The target is a Gp63 family phage protein from Lactobacillales: MKIVIPGSLTDLNTYTNAERTNRYKGAKIKKQNTYKAAAAFMPVRTQKPTLPIKLHIDWFCQNKRKDIDNVAFAKKFILDGMQESGYIPNDGWQEIAGWEESFYVDKENPRIEIKIEESSKEK

The starting antibody Fv, numbered sequentially along each chain: VH: QVQLVQSGAEVKKPGASVKVSCKAFGYFLTILYIHWVRQAPGQGLEWVGWINAGSGDTNYAQKFQGRVTMTRDTSISTAYMELSRLRSDDTAVYYCARSPELRTPLEIWGQGTMVTVSS VL: DIQMTQSPSSVSASVGDRVTIACRASESVGNDLNWYQQRPGKAPQLLIYAANVLESGVPSRFSGSGSGTDFTLTINSLQPEDFATYYCQQDLREPYTFGGGTKLEIK

A model of the two together, with the target as the first chain:
Amino acid sequence: MKIVIPGSLTDLNTYTNAERTNRYKGAKIKKQNTYKAAAAFMPVRTQKPTLPIKLHIDWFCQNKRKDIDNVAFAKKFILDGMQESGYIPNDGWQEIAGWEESFYVDKENPRIEIKIEESSKEK
Amino acid sequence: QVQLVQSGAEVKKPGASVKVSCKAFGYFLTILYIHWVRQAPGQGLEWVGWINAGSGDTNYAQKFQGRVTMTRDTSISTAYMELSRLRSDDTAVYYCARSPELRTPLEIWGQGTMVTVSS
Amino acid sequence: DIQMTQSPSSVSASVGDRVTIACRASESVGNDLNWYQQRPGKAPQLLIYAANVLESGVPSRFSGSGSGTDFTLTINSLQPEDFATYYCQQDLREPYTFGGGTKLEIK
Repeated sequence: MKIVIPGSLTDLNTYTNAERTNRYKGAKIKKQNTYKAAAAFMPVRTQKPTLPIKLHIDWFCQNKRKDIDNVAFAKKFILDGMQESGYIPNDGWQEIAGWEESFYVDKENPRIEIKIEESSKEK
Repeated sequence: QVQLVQSGAEVKKPGASVKVSCKAFGYFLTILYIHWVRQAPGQGLEWVGWINAGSGDTNYAQKFQGRVTMTRDTSISTAYMELSRLRSDDTAVYYCARSPELRTPLEIWGQGTMVTVSS
Repeated sequence: DIQMTQSPSSVSASVGDRVTIACRASESVGNDLNWYQQRPGKAPQLLIYAANVLESGVPSRFSGSGSGTDFTLTINSLQPEDFATYYCQQDLREPYTFGGGTKLEIK
């Protein structure tokens, strides 16, 4: 199952600059990005995964201008959005086993692709 | 479009209760704080309290403690304020308004709900 | 509770005038001070936050200043749509108290 967030989410430098400007600007960015991620999980919210899960995140960036760790910060919003949609109950050690990330350039169709690796069912 | 839409006007007798609804459009209710603010005729704005629509946690102004209950139903994106043991000085327009976090401004307001308390 | 005191309670002015409205907090609120505009028969609308930052879509003729306990809203070159009641509000801590309001009327 592949979940797609169109475009991009806010990178670390942009987010921290907004928070330094004032707390309301930072709060708006956080809520906007959480909403965008949550909306991507709404169609699958009733197909709850067997926990813990592993995330496979492919970042299709518009260009290479931002460092990949700055881009990957937005995984925070993906985790918040998964919780907000109800797809997972929390993002602690019992829910998240790990993640793998890869970075690509796709100028014509920037996006974030997420695949969920579920745990095997136990008896 | 982001907006808050409130229930219609209410006329109540002293001692009754009223429950006003506030439906959120264009955002998930659960990521917001919903505040309630009232305005008596010809008077200023008075903060009643907030509800964290995600957690259900509430904070009420001391004046309303014990008479107000704020709830929400996330499945229909709606917040509620119930005020009990009404008296004539509760006559006011009751507004809902949202903020993204505590200690941030009330960025979007509902249209208001007139509550009239009279014998 | 933090009391918010506005002055004047009302002011009459003409289109094109410059108007200032004062707000005083009973204790320091830093820059956690918001201004709202309420047109007759309408809900309040956020105008200024963090003492001096204009909300998106608010005309540049509005400005806020001050910090701590003393704050000012200024409207340069009044327009017909600016005749309304203006409220300050602190959002440092609950209860998030409002000032008593300043009604701006056409002279």

Nothing here is measured in a lab: every structure and every effect on binding is a computed prediction.

Does mutating heavy F to Y at position 28 and heavy T to E at position 104 give the target a stronger partner? No, the predicted partner is weaker, so the starting design remains the parent sequence, the best so far. In it, heavy F28 rests against target Y35, A38 and M42, and heavy T104 against target R23 and Y24. The candidate cannot be placed reliably on the target. A hydroxyl may suit the first, largely hydrophobic patch poorly, or a charge may disturb the second, but the two effects cannot be separated.

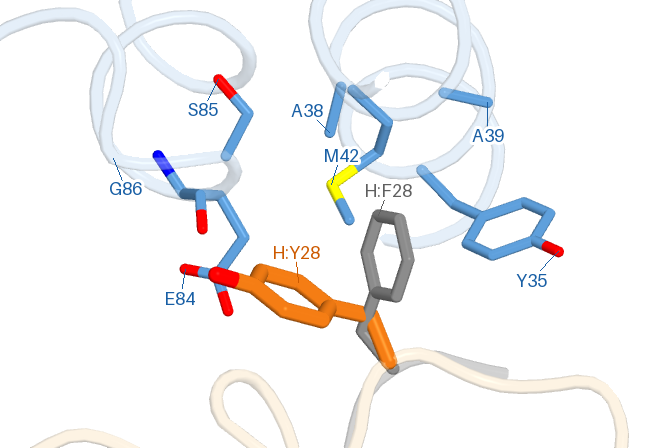
Heavy F to Y at position 28, overlaid on the parent's pose near target Y35, A38 and M42, with the old side chain gray, the new one orange and target residues blue. Dashes in these pictures mark polar contacts in a single prediction; some don't hold up in repeat predictions, and the text doesn't count them.

After heavy G to I at position 26 and heavy T to Y at position 30, does binding go down? Yes, predicted binding falls, and neither mutation is kept. Heavy G26 only grazes target Y35, while heavy T30 hydrogen bonds to target E84. The candidate has no dependable pose. A bulky ring may be unable to reproduce that bond, or the loop may need glycine's flexibility.

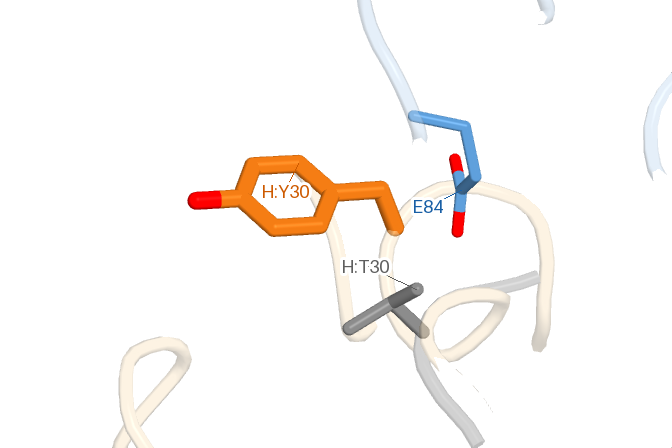
Heavy T to Y at position 30, beside target E84.

What does heavy I to M at position 31 do to binding? It enhances predicted binding, and this candidate becomes the parent sequence. In CDR-H1, heavy I31 makes a backbone hydrogen bond to target K31 and lies against target K31 and E84. Methionine preserves all of this and also reaches target T34 and Y35. Its longer, unbranched side chain probably follows the helix surface more closely.

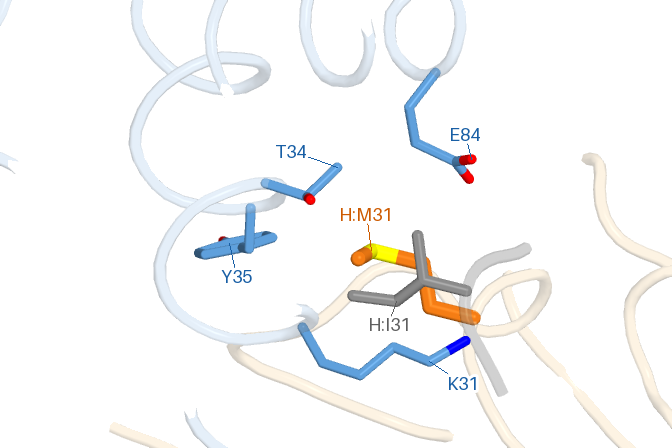
Heavy I to M at position 31, among target K31, T34, Y35 and E84.

Is heavy R to I at position 103, together with light L to V at position 33, an upgrade? No, it is a large predicted downgrade, and the parent sequence stands. Heavy R103, in CDR-H3, leans on target R23 despite their shared positive charge, while light L33 has no consistent target contact. Removing the repulsion looks attractive, yet the candidate finds no convincing pose. Arginine's long side chain may be useful, or light L33 may support its own loop from within.

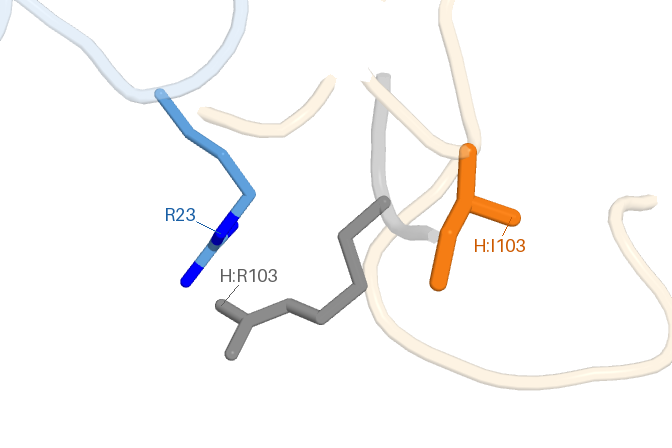
Heavy R to I at position 103, overlaid on the parent's pose beside target R23.

Is a candidate with light Y to K at position 49 expected to keep, gain or lose binding? It is expected to lose a great deal, and is set aside. Light Y49, a framework residue, sits against target N22, Y24 and K25. No reliable placement emerges with lysine. A plausible reason is that it trades a packing surface for a positive charge near target K25.

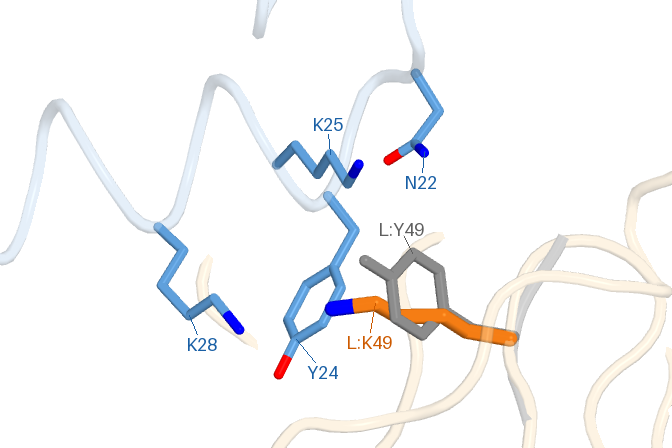
Light Y to K at position 49, overlaid on the parent's pose near target N22, Y24, K25 and K28.

How does heavy F to P at position 28 fare compared with the parent sequence? It fares worse in the prediction, so phenylalanine stays. Heavy F28 touches target Y35, A38, M42 and E84, whereas proline reaches only Y35. Neighboring heavy Y27 also loses its packing on target Q32 and its hydrogen bond to that residue's backbone. This suggests that proline's rigid backbone disturbs the loop, so the smaller footprint need not be the cause.

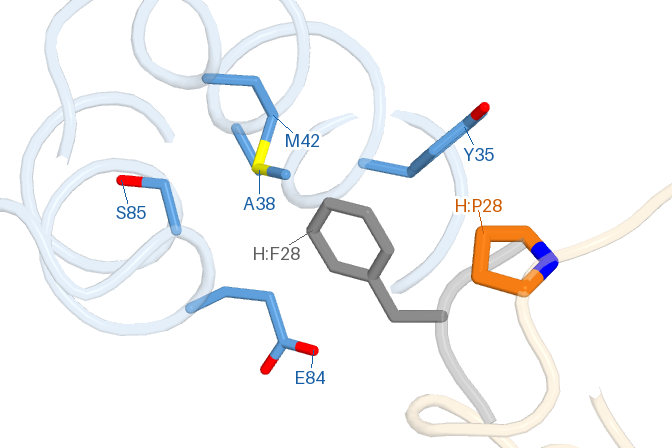
Heavy F to P at position 28, with target Y35, A38, M42 and E84.

Would heavy Y to Q at position 27 plus heavy T to N at position 30 make a stronger partner? No, a weaker one is predicted, and both mutations are dropped. Heavy Y27 lies along target K31 and Q32 and hydrogen bonds to the Q32 backbone, but glutamine merely brushes target Y35. Heavy N30 keeps threonine's hydrogen bond to target E84, while heavy M31 slips off target Y35. Looser packing along CDR-H1 is a likely cause, though neither mutation is tested alone.

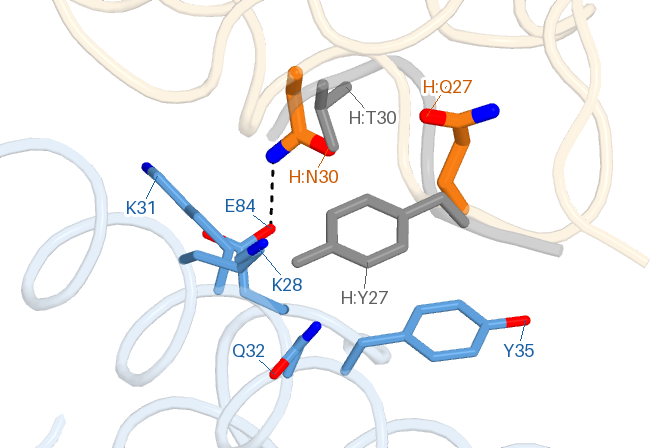
Heavy Y to Q at position 27 and T to N at position 30, with target K31, Q32, Y35 and E84.

With light Y to V at position 49 and light V to N at position 53, does binding drop? No, predicted binding rises instead, and both mutations enter the parent sequence. Light V49 keeps the contact with target Y24 but gives up N22 and K25. Light position 53 shifts from skimming target K25 to skimming T21 and N22, and light E55 gains packing against target Y24. A compact hydrophobic residue may let the light chain settle around that ring, although the asparagine could also contribute.

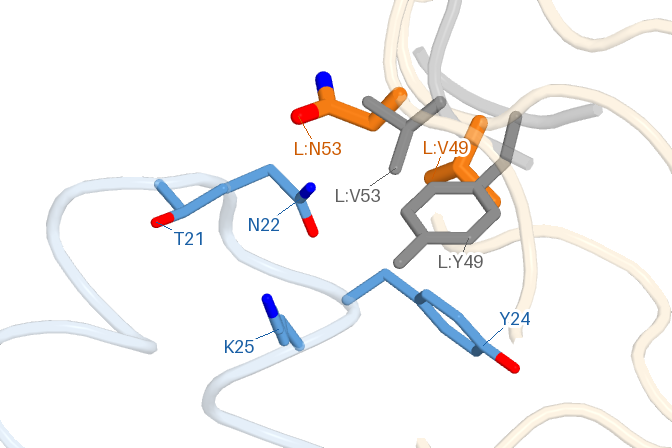
Light Y to V at position 49 and V to N at position 53, with target T21, N22, Y24 and K25.

What effect does light D to N at position 91 have? It leaves predicted binding about unchanged, and the parent sequence keeps aspartate. Neither side chain at this CDR-L3 position touches the target consistently, which may be why removing the charge matters little.

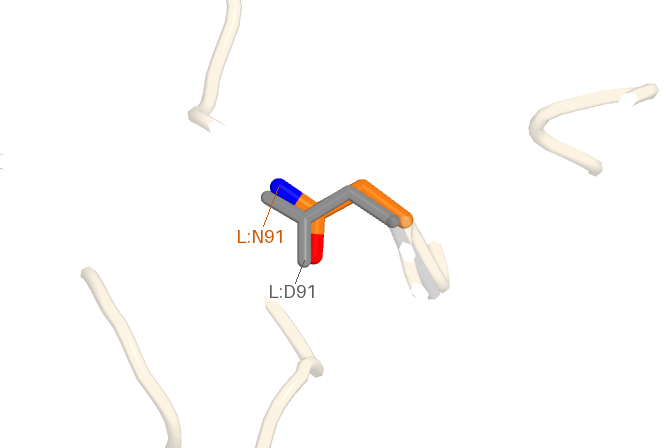
Light D to N at position 91, with no target residue near enough to draw.

Do heavy M to H at position 31 and light V to R at position 49 amount to an upgrade? No, the prediction is a steep downgrade, and neither is carried forward. In the parent sequence, heavy M31 fits against target K31, T34, Y35 and E84, and light V49 against target Y24. The candidate's pose is too uncertain to read. Arginine echoes the earlier lysine, suggesting that positive charge is unwelcome at light position 49, but histidine may also fit poorly in place of flexible methionine.

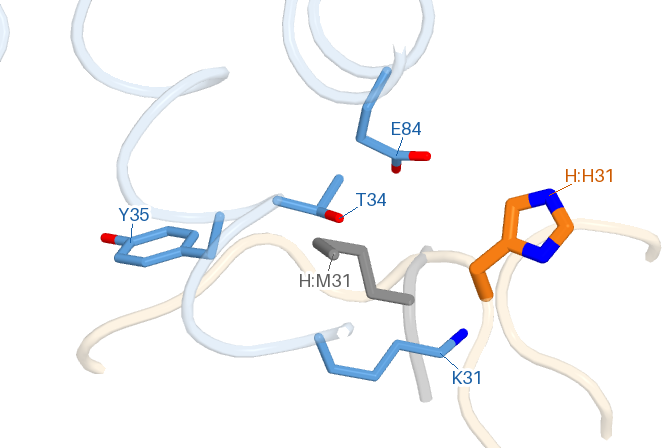
Heavy M to H at position 31, overlaid on the parent's pose among target K31, T34, Y35 and E84.

Should we expect heavy E to R at position 101 to keep, gain or lose binding? A large loss is predicted, so glutamate remains. Heavy E101 contacts target A27 and K31 and forms a salt bridge with K31. Arginine still touches A27, but loses the bridge and lies close to the positive target R23. Attraction apparently gives way to repulsion, and a new salt bridge from light D32 to target R23 does not compensate.

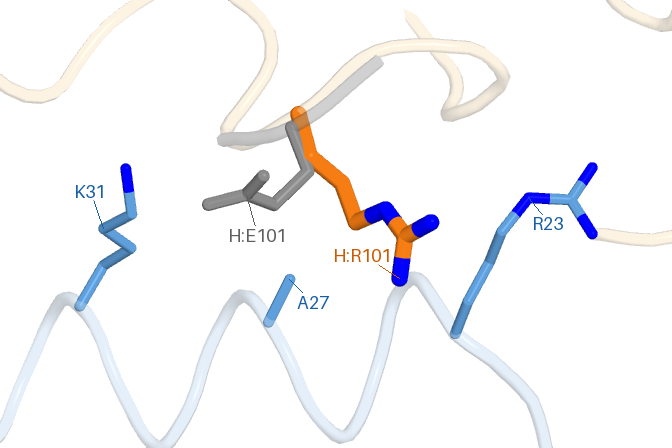
Heavy E to R at position 101, with target R23, A27 and K31.

How does a candidate with heavy L to Y at position 32 compare with the parent sequence? It is predicted to fare better, and takes over as the parent sequence. Heavy L32 makes no lasting contact with the target, whereas tyrosine reaches target K31. Its ring probably offers a broad surface to the lysine's hydrocarbon stem. The gain comes even though heavy Y27 loses contact with target K31 and Y35.

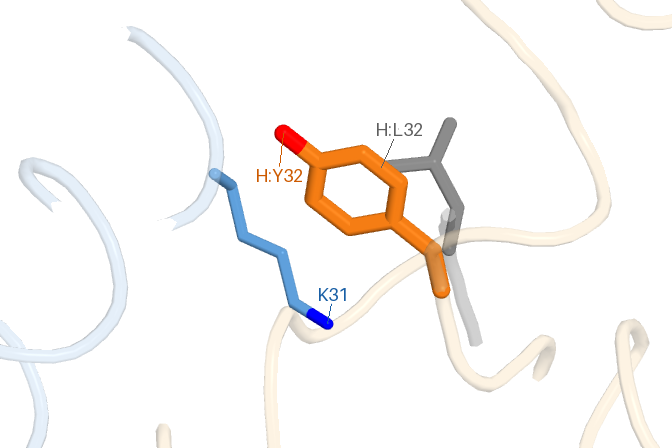
Heavy L to Y at position 32, beside target K31.

Does heavy F to L at position 28 give the target a stronger partner? No, a roughly equivalent one is predicted, and phenylalanine is retained. Leucine holds on to target Y35 but no longer reaches A38, M42 or E84. Those outer contacts therefore seem dispensable, supporting the idea that proline's problem lies in the loop backbone.

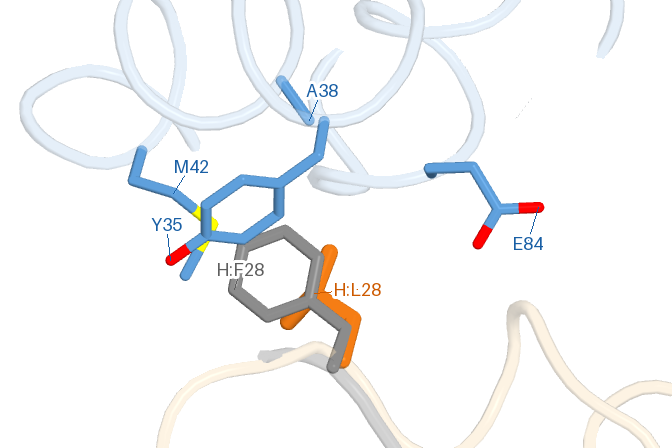
Heavy F to L at position 28, with target Y35, A38, M42 and E84.

Does binding decline after heavy E to I at position 107? Yes, predicted binding declines sharply, and the parent sequence is unchanged. Heavy E107 both touches target Y24 and hydrogen bonds to it, while isoleucine can only touch it. Heavy L102 also loses its backbone hydrogen bond to target R23, although light D32 gains a salt bridge there. Packing alone seems a poor substitute for a polar partner to the tyrosine.

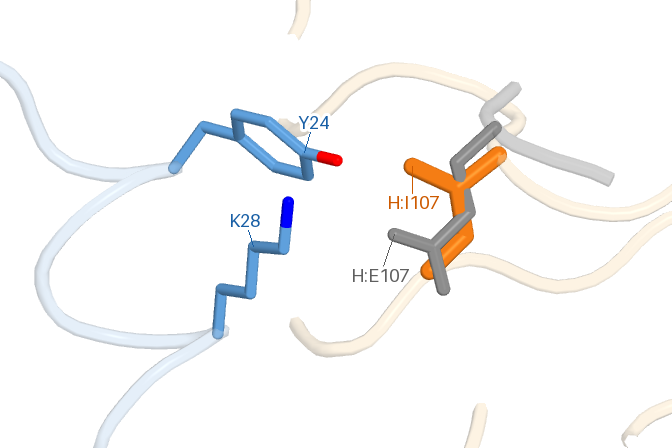
Heavy E to I at position 107, with target Y24 and K28.

What does heavy R to F at position 103 do to binding? It impairs predicted binding, so arginine stays. Phenylalanine removes the like-charge pairing with target R23 and makes a backbone hydrogen bond to it, but loses arginine's packing there. That packing may outweigh the repulsion, though the contacts do not clearly explain the result.

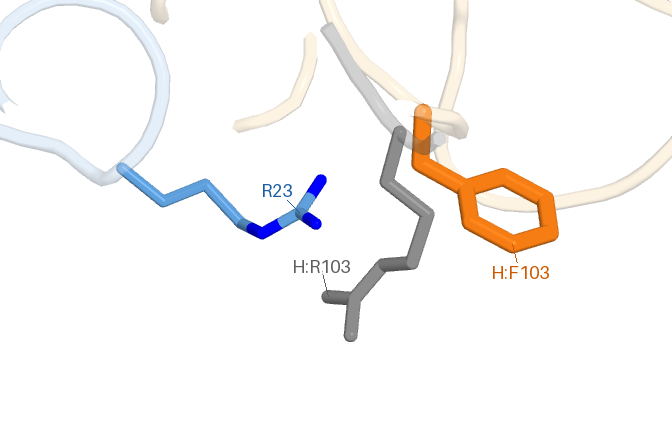
Heavy R to F at position 103, beside target R23.

The best design in the series carries heavy I to M at position 31, heavy L to Y at position 32, light Y to V at position 49 and light V to N at position 53. Its predicted binding is far better than the starting design's, and its interface is modelled with moderate confidence.

Its sequence is: VH: QVQLVQSGAEVKKPGASVKVSCKAFGYFLTMYYIHWVRQAPGQGLEWVGWINAGSGDTNYAQKFQGRVTMTRDTSISTAYMELSRLRSDDTAVYYCARSPELRTPLEIWGQGTMVTVSS VL: DIQMTQSPSSVSASVGDRVTIACRASESVGNDLNWYQQRPGKAPQLLIVAANNLESGVPSRFSGSGSGTDFTLTINSLQPEDFATYYCQQDLREPYTFGGGTKLEIK

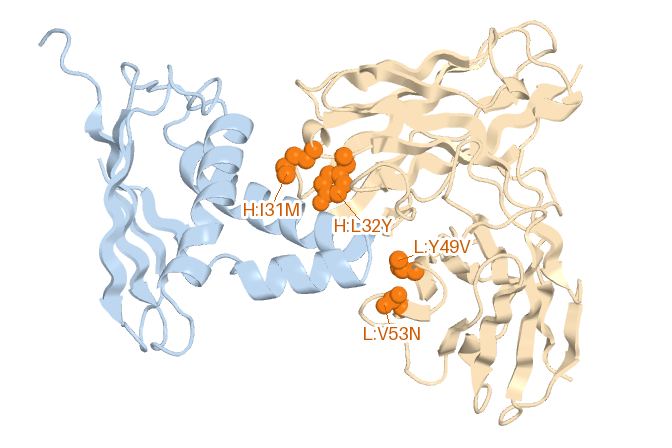
The whole final complex, with the target pale blue, the binder pale orange and side chains that differ from the start as orange spheres.

The predictions favor a binder that surrounds target Y24 and K31. Around target Y24, they favor hydrogen-bonding glutamates at heavy 107 and light 55, with packing from heavy P100, T104 and P105 and light L46. A small hydrophobic residue suits light 49, at least alongside light N53. Around target K31, they favor an acid at heavy 101, a flexible hydrophobic side chain at heavy 31 and an aromatic ring at heavy 32. Nearby, phenylalanine or leucine at heavy 28 covers target Y35, a small polar residue at heavy 30 bonds to target E84, and arginine is the preferred residue among those tried at heavy 103.

They disfavor positive charge at heavy 101 or light 49, proline at heavy 28, and a purely hydrophobic side chain at heavy 107.